Biochemist: The target is basic blue protein from Malvaceae: MRRRAIIMVILMVLQFGAIHSKPTTYMVGDEDGWDSGLDMEGWTKGKTFHAGDFLVFTYDGQQFDVAVVNQTGHDSCSLNEGAKVFHSGNDKIQLAFGANYFIDTVADLCAAGMKMAINATAPPPSV

The starting minibinder, our first reference, is: QHHHQQQVQVQPEGDDKVRVTIGKLTLLFNPKTGEYYLAKREDSYEYEKNREEVEEVLRQLQQ

This is the structural model for those sequences.
Amino acid sequence: MRRRAIIMVILMVLQFGAIHSKPTTYMVGDEDGWDSGLDMEGWTKGKTFHAGDFLVFTYDGQQFDVAVVNQTGHDSCSLNEGAKVFHSGNDKIQLAFGANYFIDTVADLCAAGMKMAINATAPPPSV
Amino acid sequence: QHHHQQQVQVQPEGDDKVRVTIGKLTLLFNPKTGEYYLAKREDSYEYEKNREEVEEVLRQLQQ
């Protein structure tokens, strides 16, 4: 392979995002988990989330669930077509680039604070 | 492919919502926005069990 061709391949790999950090996995609510009446928004403070990171939701599946919704669903505690609902009690959900919204599907639980908004930015370069 | 034959009832709820009952499931639906609201855990389970039928009913209500 000629030097110029090797350099072009290396540049294309770099531009394709081949050099990105490994995803971070966050335990939602830390040891308290996903629960109505916890400060879920407060849990997100001081954290930096990137696209491709994972959130792990741990909860009693007989009491709660997790739905991935749009902004309106988060703000009004509603579902939308295409919302994805999880109910296993231990769900690992990957963050998409940009805004990610999570609620419990029961409107009163969501309104009580069982909701979360997370903005995920581009992954940082590898070290 | 089975056709699920559940009782469907639709009742007005104020100016912009309808109360939709499909078998044991009850939800509030806004036909203008396509948004729907569940009140109880049992509704969430029934919704997931019958998702395709529920979404078809809601789409028909928007037409």

Structural biologist: All structures and outcomes here are computed predictions, with no binding measurements behind them.

Biochemist: What does A39S do? In a binder loop, Ala39 only grazes the target's Val106.

Structural biologist: Predicted binding is improved, and this design becomes the reference. Ser39 is just as marginal a contact, but elsewhere the binder's Glu35 and Ser44 gain hydrogen bonds to the target's Ser78 and His87, respectively, and binder Arg41 settles against target Asp65. The benefit may be indirect, through the loop's shape.

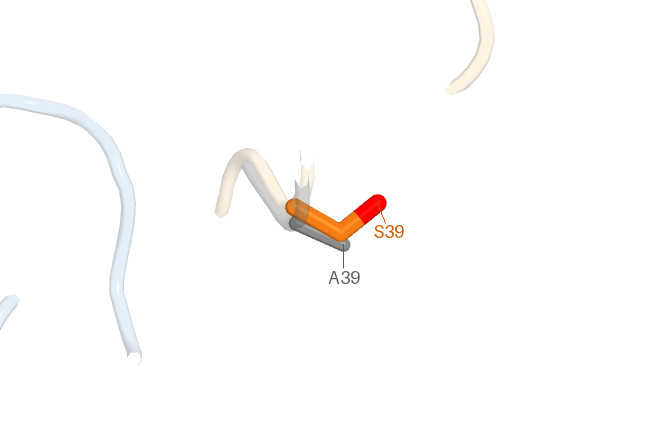
A39S is shown with the old side chain gray and the new one orange; target residues, blue in close-ups, are too distant to appear here. Throughout, dashed lines are the polar contacts of just the one model drawn; the text counts only contacts that most of the models share.

Biochemist: And E48I, in the binder's helix? Glu48 lightly brushes the target's Val85 and His87.

Structural biologist: That ranks far lower, so Glu48 stays. The binder cannot be placed reliably, leaving no contacts to explain why. Possibly the beta-branched isoleucine suits the helix poorly, or the charge matters.

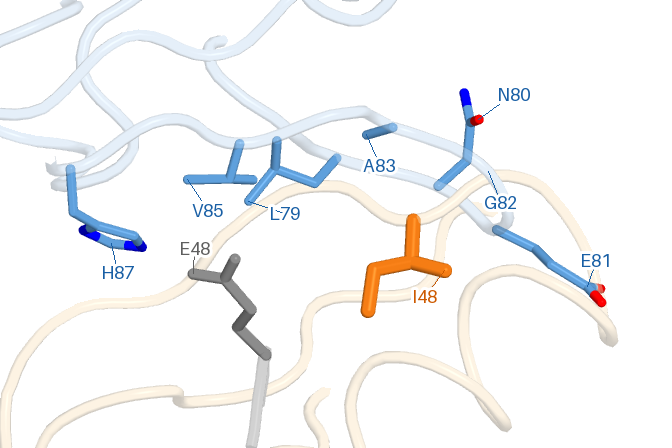
E48I is overlaid on the reference pose, near target residues including Val85 and His87.

Biochemist: On the binder's fourth strand, Glu35 lies against the target's Ser78 and hydrogen-bonds to it. What about E35L?

Structural biologist: The modelled interface improves, and the change is carried forward. Leu35 rests against target Asn80, while binder Tyr36 loses its packing there and binder Ser44 loses its bond to target His87. Nonpolar packing seems to serve position 35 better than a charged hydrogen-bond partner.

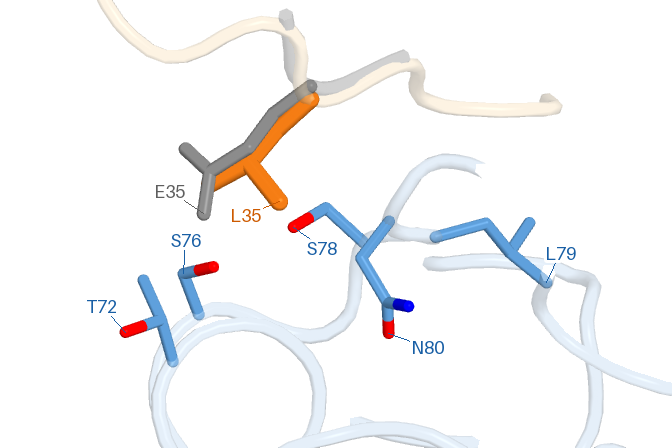
E35L is shown with the target's Thr72, Ser76, Ser78, Leu79 and Asn80.

Biochemist: Next door, binder Gly34 has only glancing contact with the target's Leu79 and Glu81. How does G34V fare?

Structural biologist: Predicted binding is sharply reduced, and the reference stands. No dependable binding arrangement emerges, so the cause is uncertain. Glycine may allow a backbone shape or close approach that valine cannot.

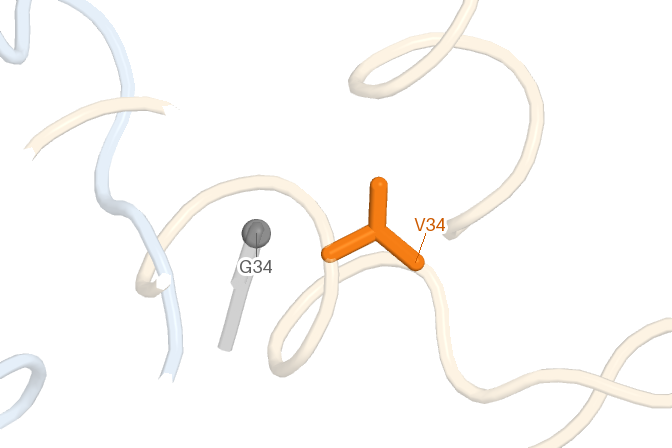
G34V is overlaid on the reference pose, with no target residue near enough to draw.

Biochemist: What about L35W, given that the binder's Leu35 leans on the target's Asn80?

Structural biologist: It is expected to be a much weaker binder, so leucine remains. Trp35 spreads over the target's Asn70, Thr72, Gly73, Ser78, Leu79 and Asn80, and binder Tyr36 regains its packing with that Asn80. The added contacts don't explain the drop, though accommodating so large a ring may carry a cost.

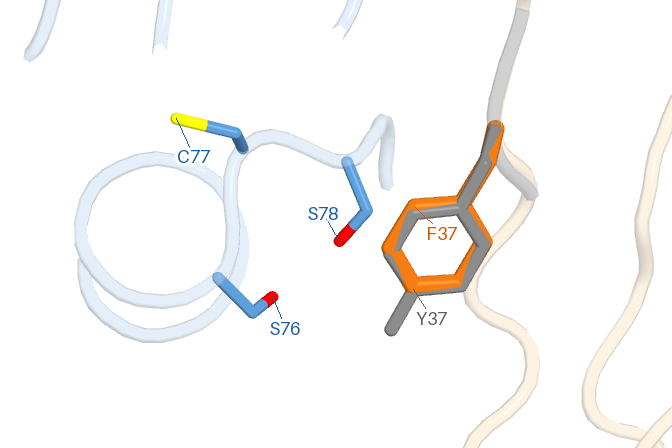
Y37F, the change discussed below, is shown with the target's Ser76, Cys77 and Ser78.

Biochemist: The binder's Tyr37 sits against the target's Cys77 and Ser78. What happens with Y37F?

Structural biologist: Predicted binding is essentially unchanged, and the reference keeps tyrosine. Phe37 has the same partners, suggesting that the hydroxyl adds little. Binder Glu55 no longer sits near the like-charged target Glu81, without evident benefit.

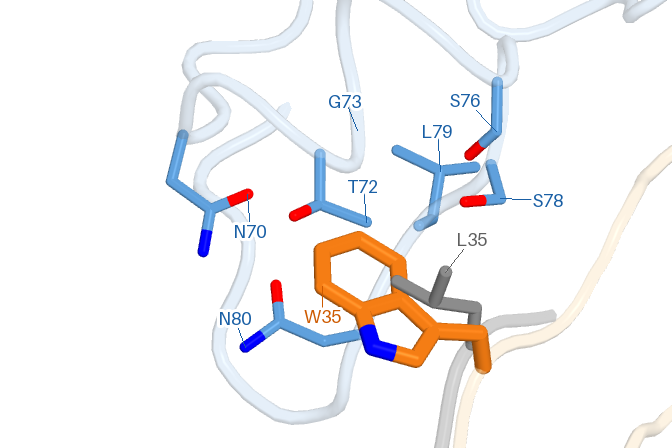
L35W, the change discussed above, is shown with target residues including Asn70, Thr72, Ser78 and Asn80.

Biochemist: Binder Tyr36 lies against the target's Leu79, and their backbones share a hydrogen bond. What does Y36E do?

Structural biologist: It is predicted to destabilize the complex greatly and is not kept. The binder has no trustworthy placement. A plausible reason is that a charge is poorly accommodated beside the nonpolar target Leu79.

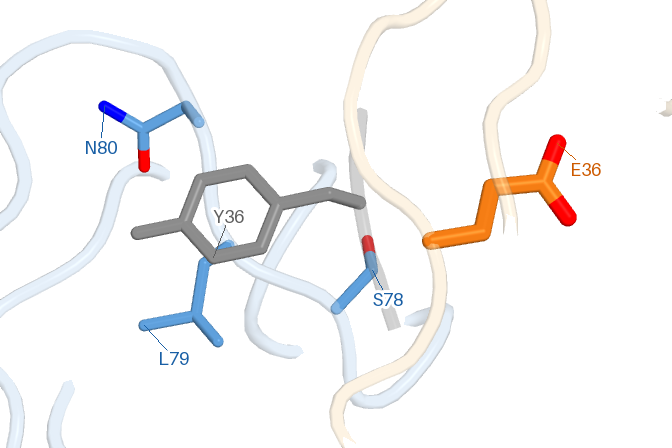
Y36E is overlaid on the reference pose beside the target's Ser78, Leu79 and Asn80.

Biochemist: And Y37W, replacing the binder tyrosine that meets the target's Cys77 and Ser78?

Structural biologist: The modelled interface deteriorates badly, so Tyr37 stays. The binder shifts, Trp37 retains only target Ser78, and binder Glu48 comes away from target Val85. Since phenylalanine is tolerated, this spot probably fits a single ring better than a bulky indole.

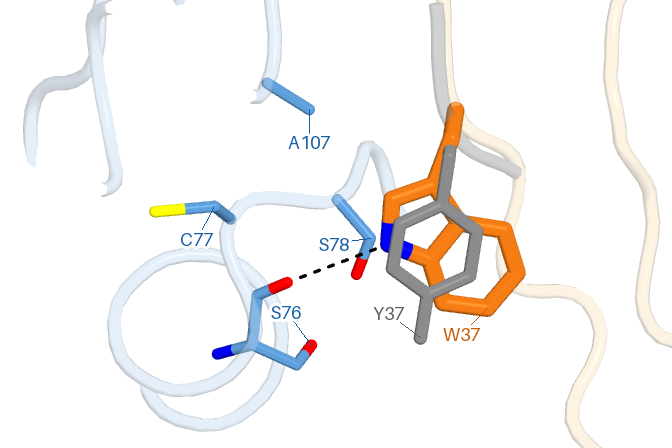
Y37W is shown with the target's Ser76, Cys77, Ser78 and Ala107.

Biochemist: Late in the binder's helix, Arg59 just reaches the target's Glu81. How does R59N compare?

Structural biologist: It ranks about level with the reference, which is retained. Asn59 makes no consistent target contact, so the arginine's attraction to that glutamate probably contributes little.

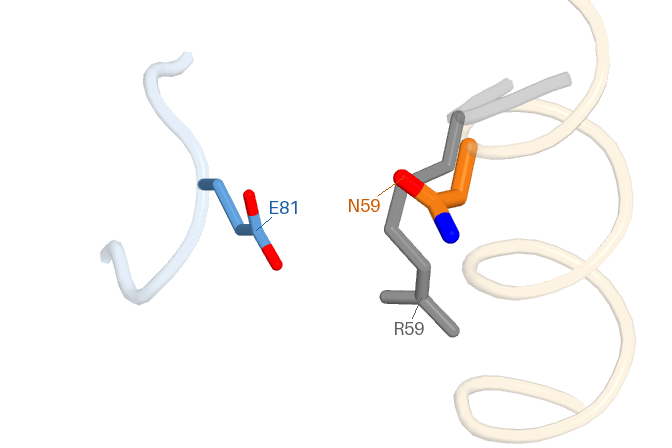
R59N is shown with the target's Glu81.

Biochemist: What about Y36V? Binder Tyr36 still has its packing and backbone hydrogen bond with the target's Leu79.

Structural biologist: Predicted binding is greatly improved, making this the reference. Val36 keeps the backbone bond but gives up the packing, and binder Tyr47 now meets target Leu79, while binder Leu38 leaves it. The binder's Arg41 and Glu48 gain packing with the target's Gln63 and His87, respectively, although binder Tyr45 loses a hydrogen bond to the backbone of target Gly61. Valine favors strands, and its smaller size may let the helix settle against the target.

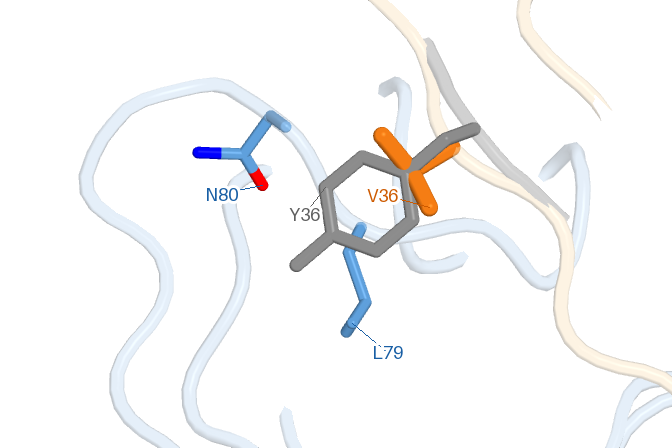
Y36V is shown with the target's Leu79 and Asn80.

Biochemist: Pro12, on the binder's first strand, has no regular contact with the target. What comes of P12Q?

Structural biologist: Predicted binding is about the same, and the change is not adopted. Gln12 doesn't engage the target either, as expected for a position outside the interface.

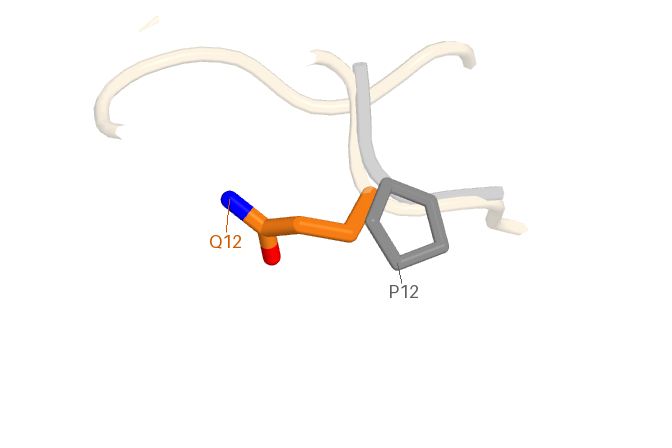
P12Q is shown with no target residue in drawing range.

Biochemist: And Y47E, where the binder's helix presents Tyr47 to the target's Leu79?

Structural biologist: That design ranks far lower and is set aside. Glu47 finds no lasting partner, while binder Glu48 gains a hydrogen bond to target His87 but loses its packing with target Val85. The ring probably provides cover for the leucine that a carboxylate cannot.

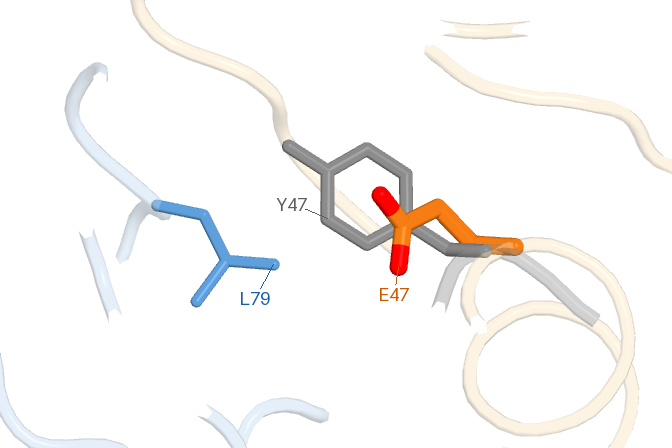
Y47E is shown with the target's Leu79.

Biochemist: In the binder's loop, Lys40 only skims the target's Val106. What does K40V do?

Structural biologist: A much weaker binder is expected, so Lys40 remains. The binder docks differently, with the Val40 backbone hydrogen-bonding to the target's His20. Lysine's faint contact doesn't account for this; perhaps valine alters the loop's conformation.

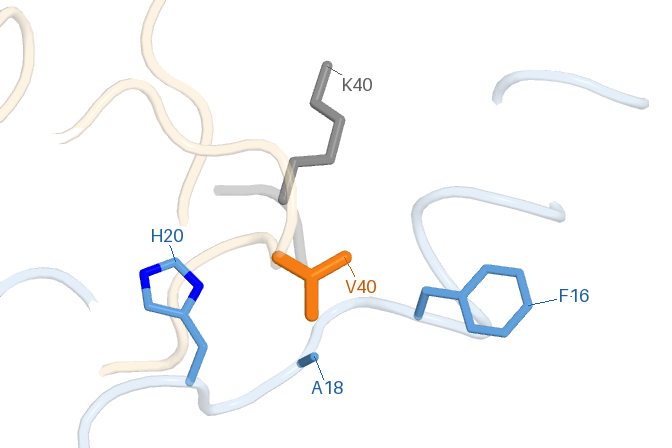
K40V is shown with the reference binder overlaid on the new pose, near the target's Phe16, Ala18 and His20.

Biochemist: Ser44, in the binder's helix, hydrogen-bonds to the target's Asp65 and Thr105. How about S44Y?

Structural biologist: Predicted binding is reduced, and serine stays. Tyr44 trades those bonds for contact with target Val85. The binder's Arg41, Tyr47 and Glu48 lose packing with the target's Gln63, Leu79 and Val85, respectively, though the binder's Leu35 and Leu38 gain some. The ring likely crowds a small polar site.

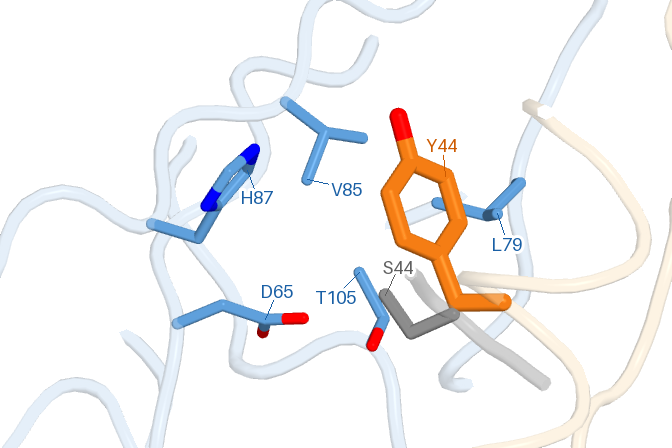
S44Y is shown with the target's Asp65, Leu79, Val85, His87 and Thr105.

Biochemist: Binder Arg41 forms salt bridges with the target's Asp65 and Asp104, hydrogen-bonds to its Gln63 backbone, and lies along its Gln63, Phe64, Asp65 and Val106. What happens with R41K?

Structural biologist: Predicted binding is roughly unchanged, and the reference keeps arginine. Lys41 hydrogen-bonds to the target's Gly61 backbone and His87 and contacts its Gln62, Gln63 and Phe64, while binder Leu38 regains target Leu79. These contacts may offset the lost salt bridges.

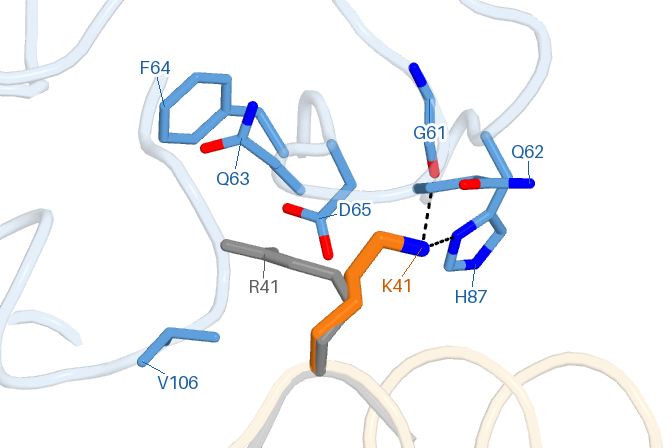
R41K is shown with target residues including Gly61, Gln63, Phe64, Asp65 and His87.

Biochemist: What about Y47Q, replacing the binder ring that rests on the target's Leu79?

Structural biologist: It is predicted to destabilize the complex severely and is not kept. No reliable docking emerges. Since neutral glutamine and charged glutamate both fare poorly, losing the ring is a likelier cause than charge alone.

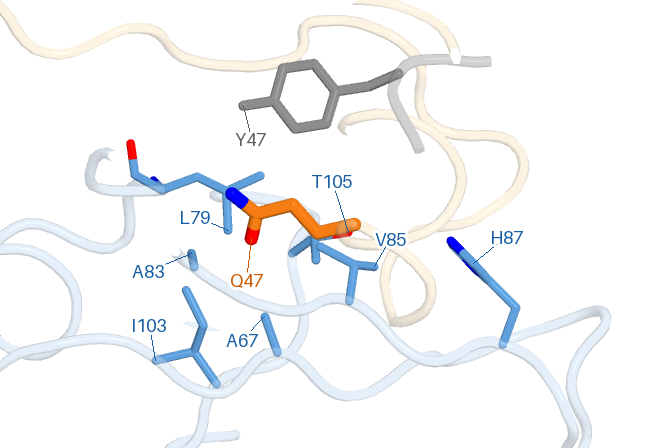
Y47Q is overlaid on the reference pose, near target residues including Leu79, Val85 and Ile103.

Biochemist: Which design ranks highest overall?

Structural biologist: E35L+Y36V+A39S, which ranks far above the start and has a confidently predicted interface: QHHHQQQVQVQPEGDDKVRVTIGKLTLLFNPKTGLVYLSKREDSYEYEKNREEVEEVLRQLQQ

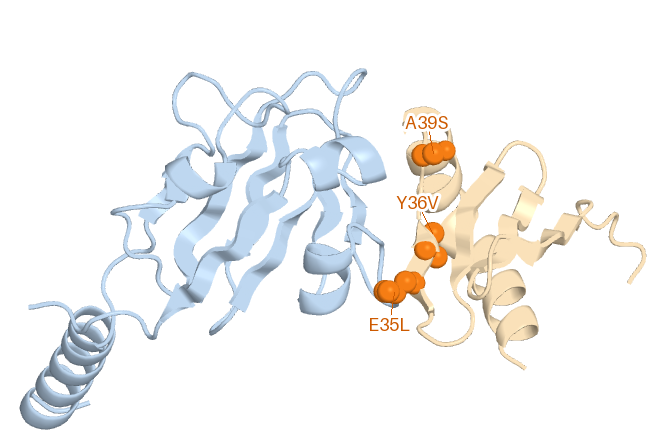
The final complex is shown with the target pale blue, the binder pale orange and the side chains of E35L+Y36V+A39S as orange spheres.

Biochemist: So what does this target want from a binder?

Structural biologist: The predictions favor a strand paired with the backbone of target Leu79. On that binder strand, they prefer a medium nonpolar side chain at 35, against the target's Thr72 and Asn80, a compact valine at 36, and a single aromatic ring at 37, by target Ser78. In the following loop, binder Leu38 pairs its backbone with that of target Ala107, and serine is preferred to alanine at 39.

On the binder's helix, they favor arginine or lysine at 41, near the target's Gln63 and Phe64, and a small hydrogen-bonding residue at 44 for the target's Asp65 and Thr105. Binder Tyr47 covers target Leu79, and binder Glu48 lies by the target's Val85 and His87. Binder Arg51 bonds to the backbone of target Ala83, though no change tests it.

In the binder, the predictions disfavor tryptophan at 35 or 37, glutamate at 36, tyrosine at 44, glutamate or glutamine at 47, and beta-branched replacements for Gly34, Lys40 or Glu48.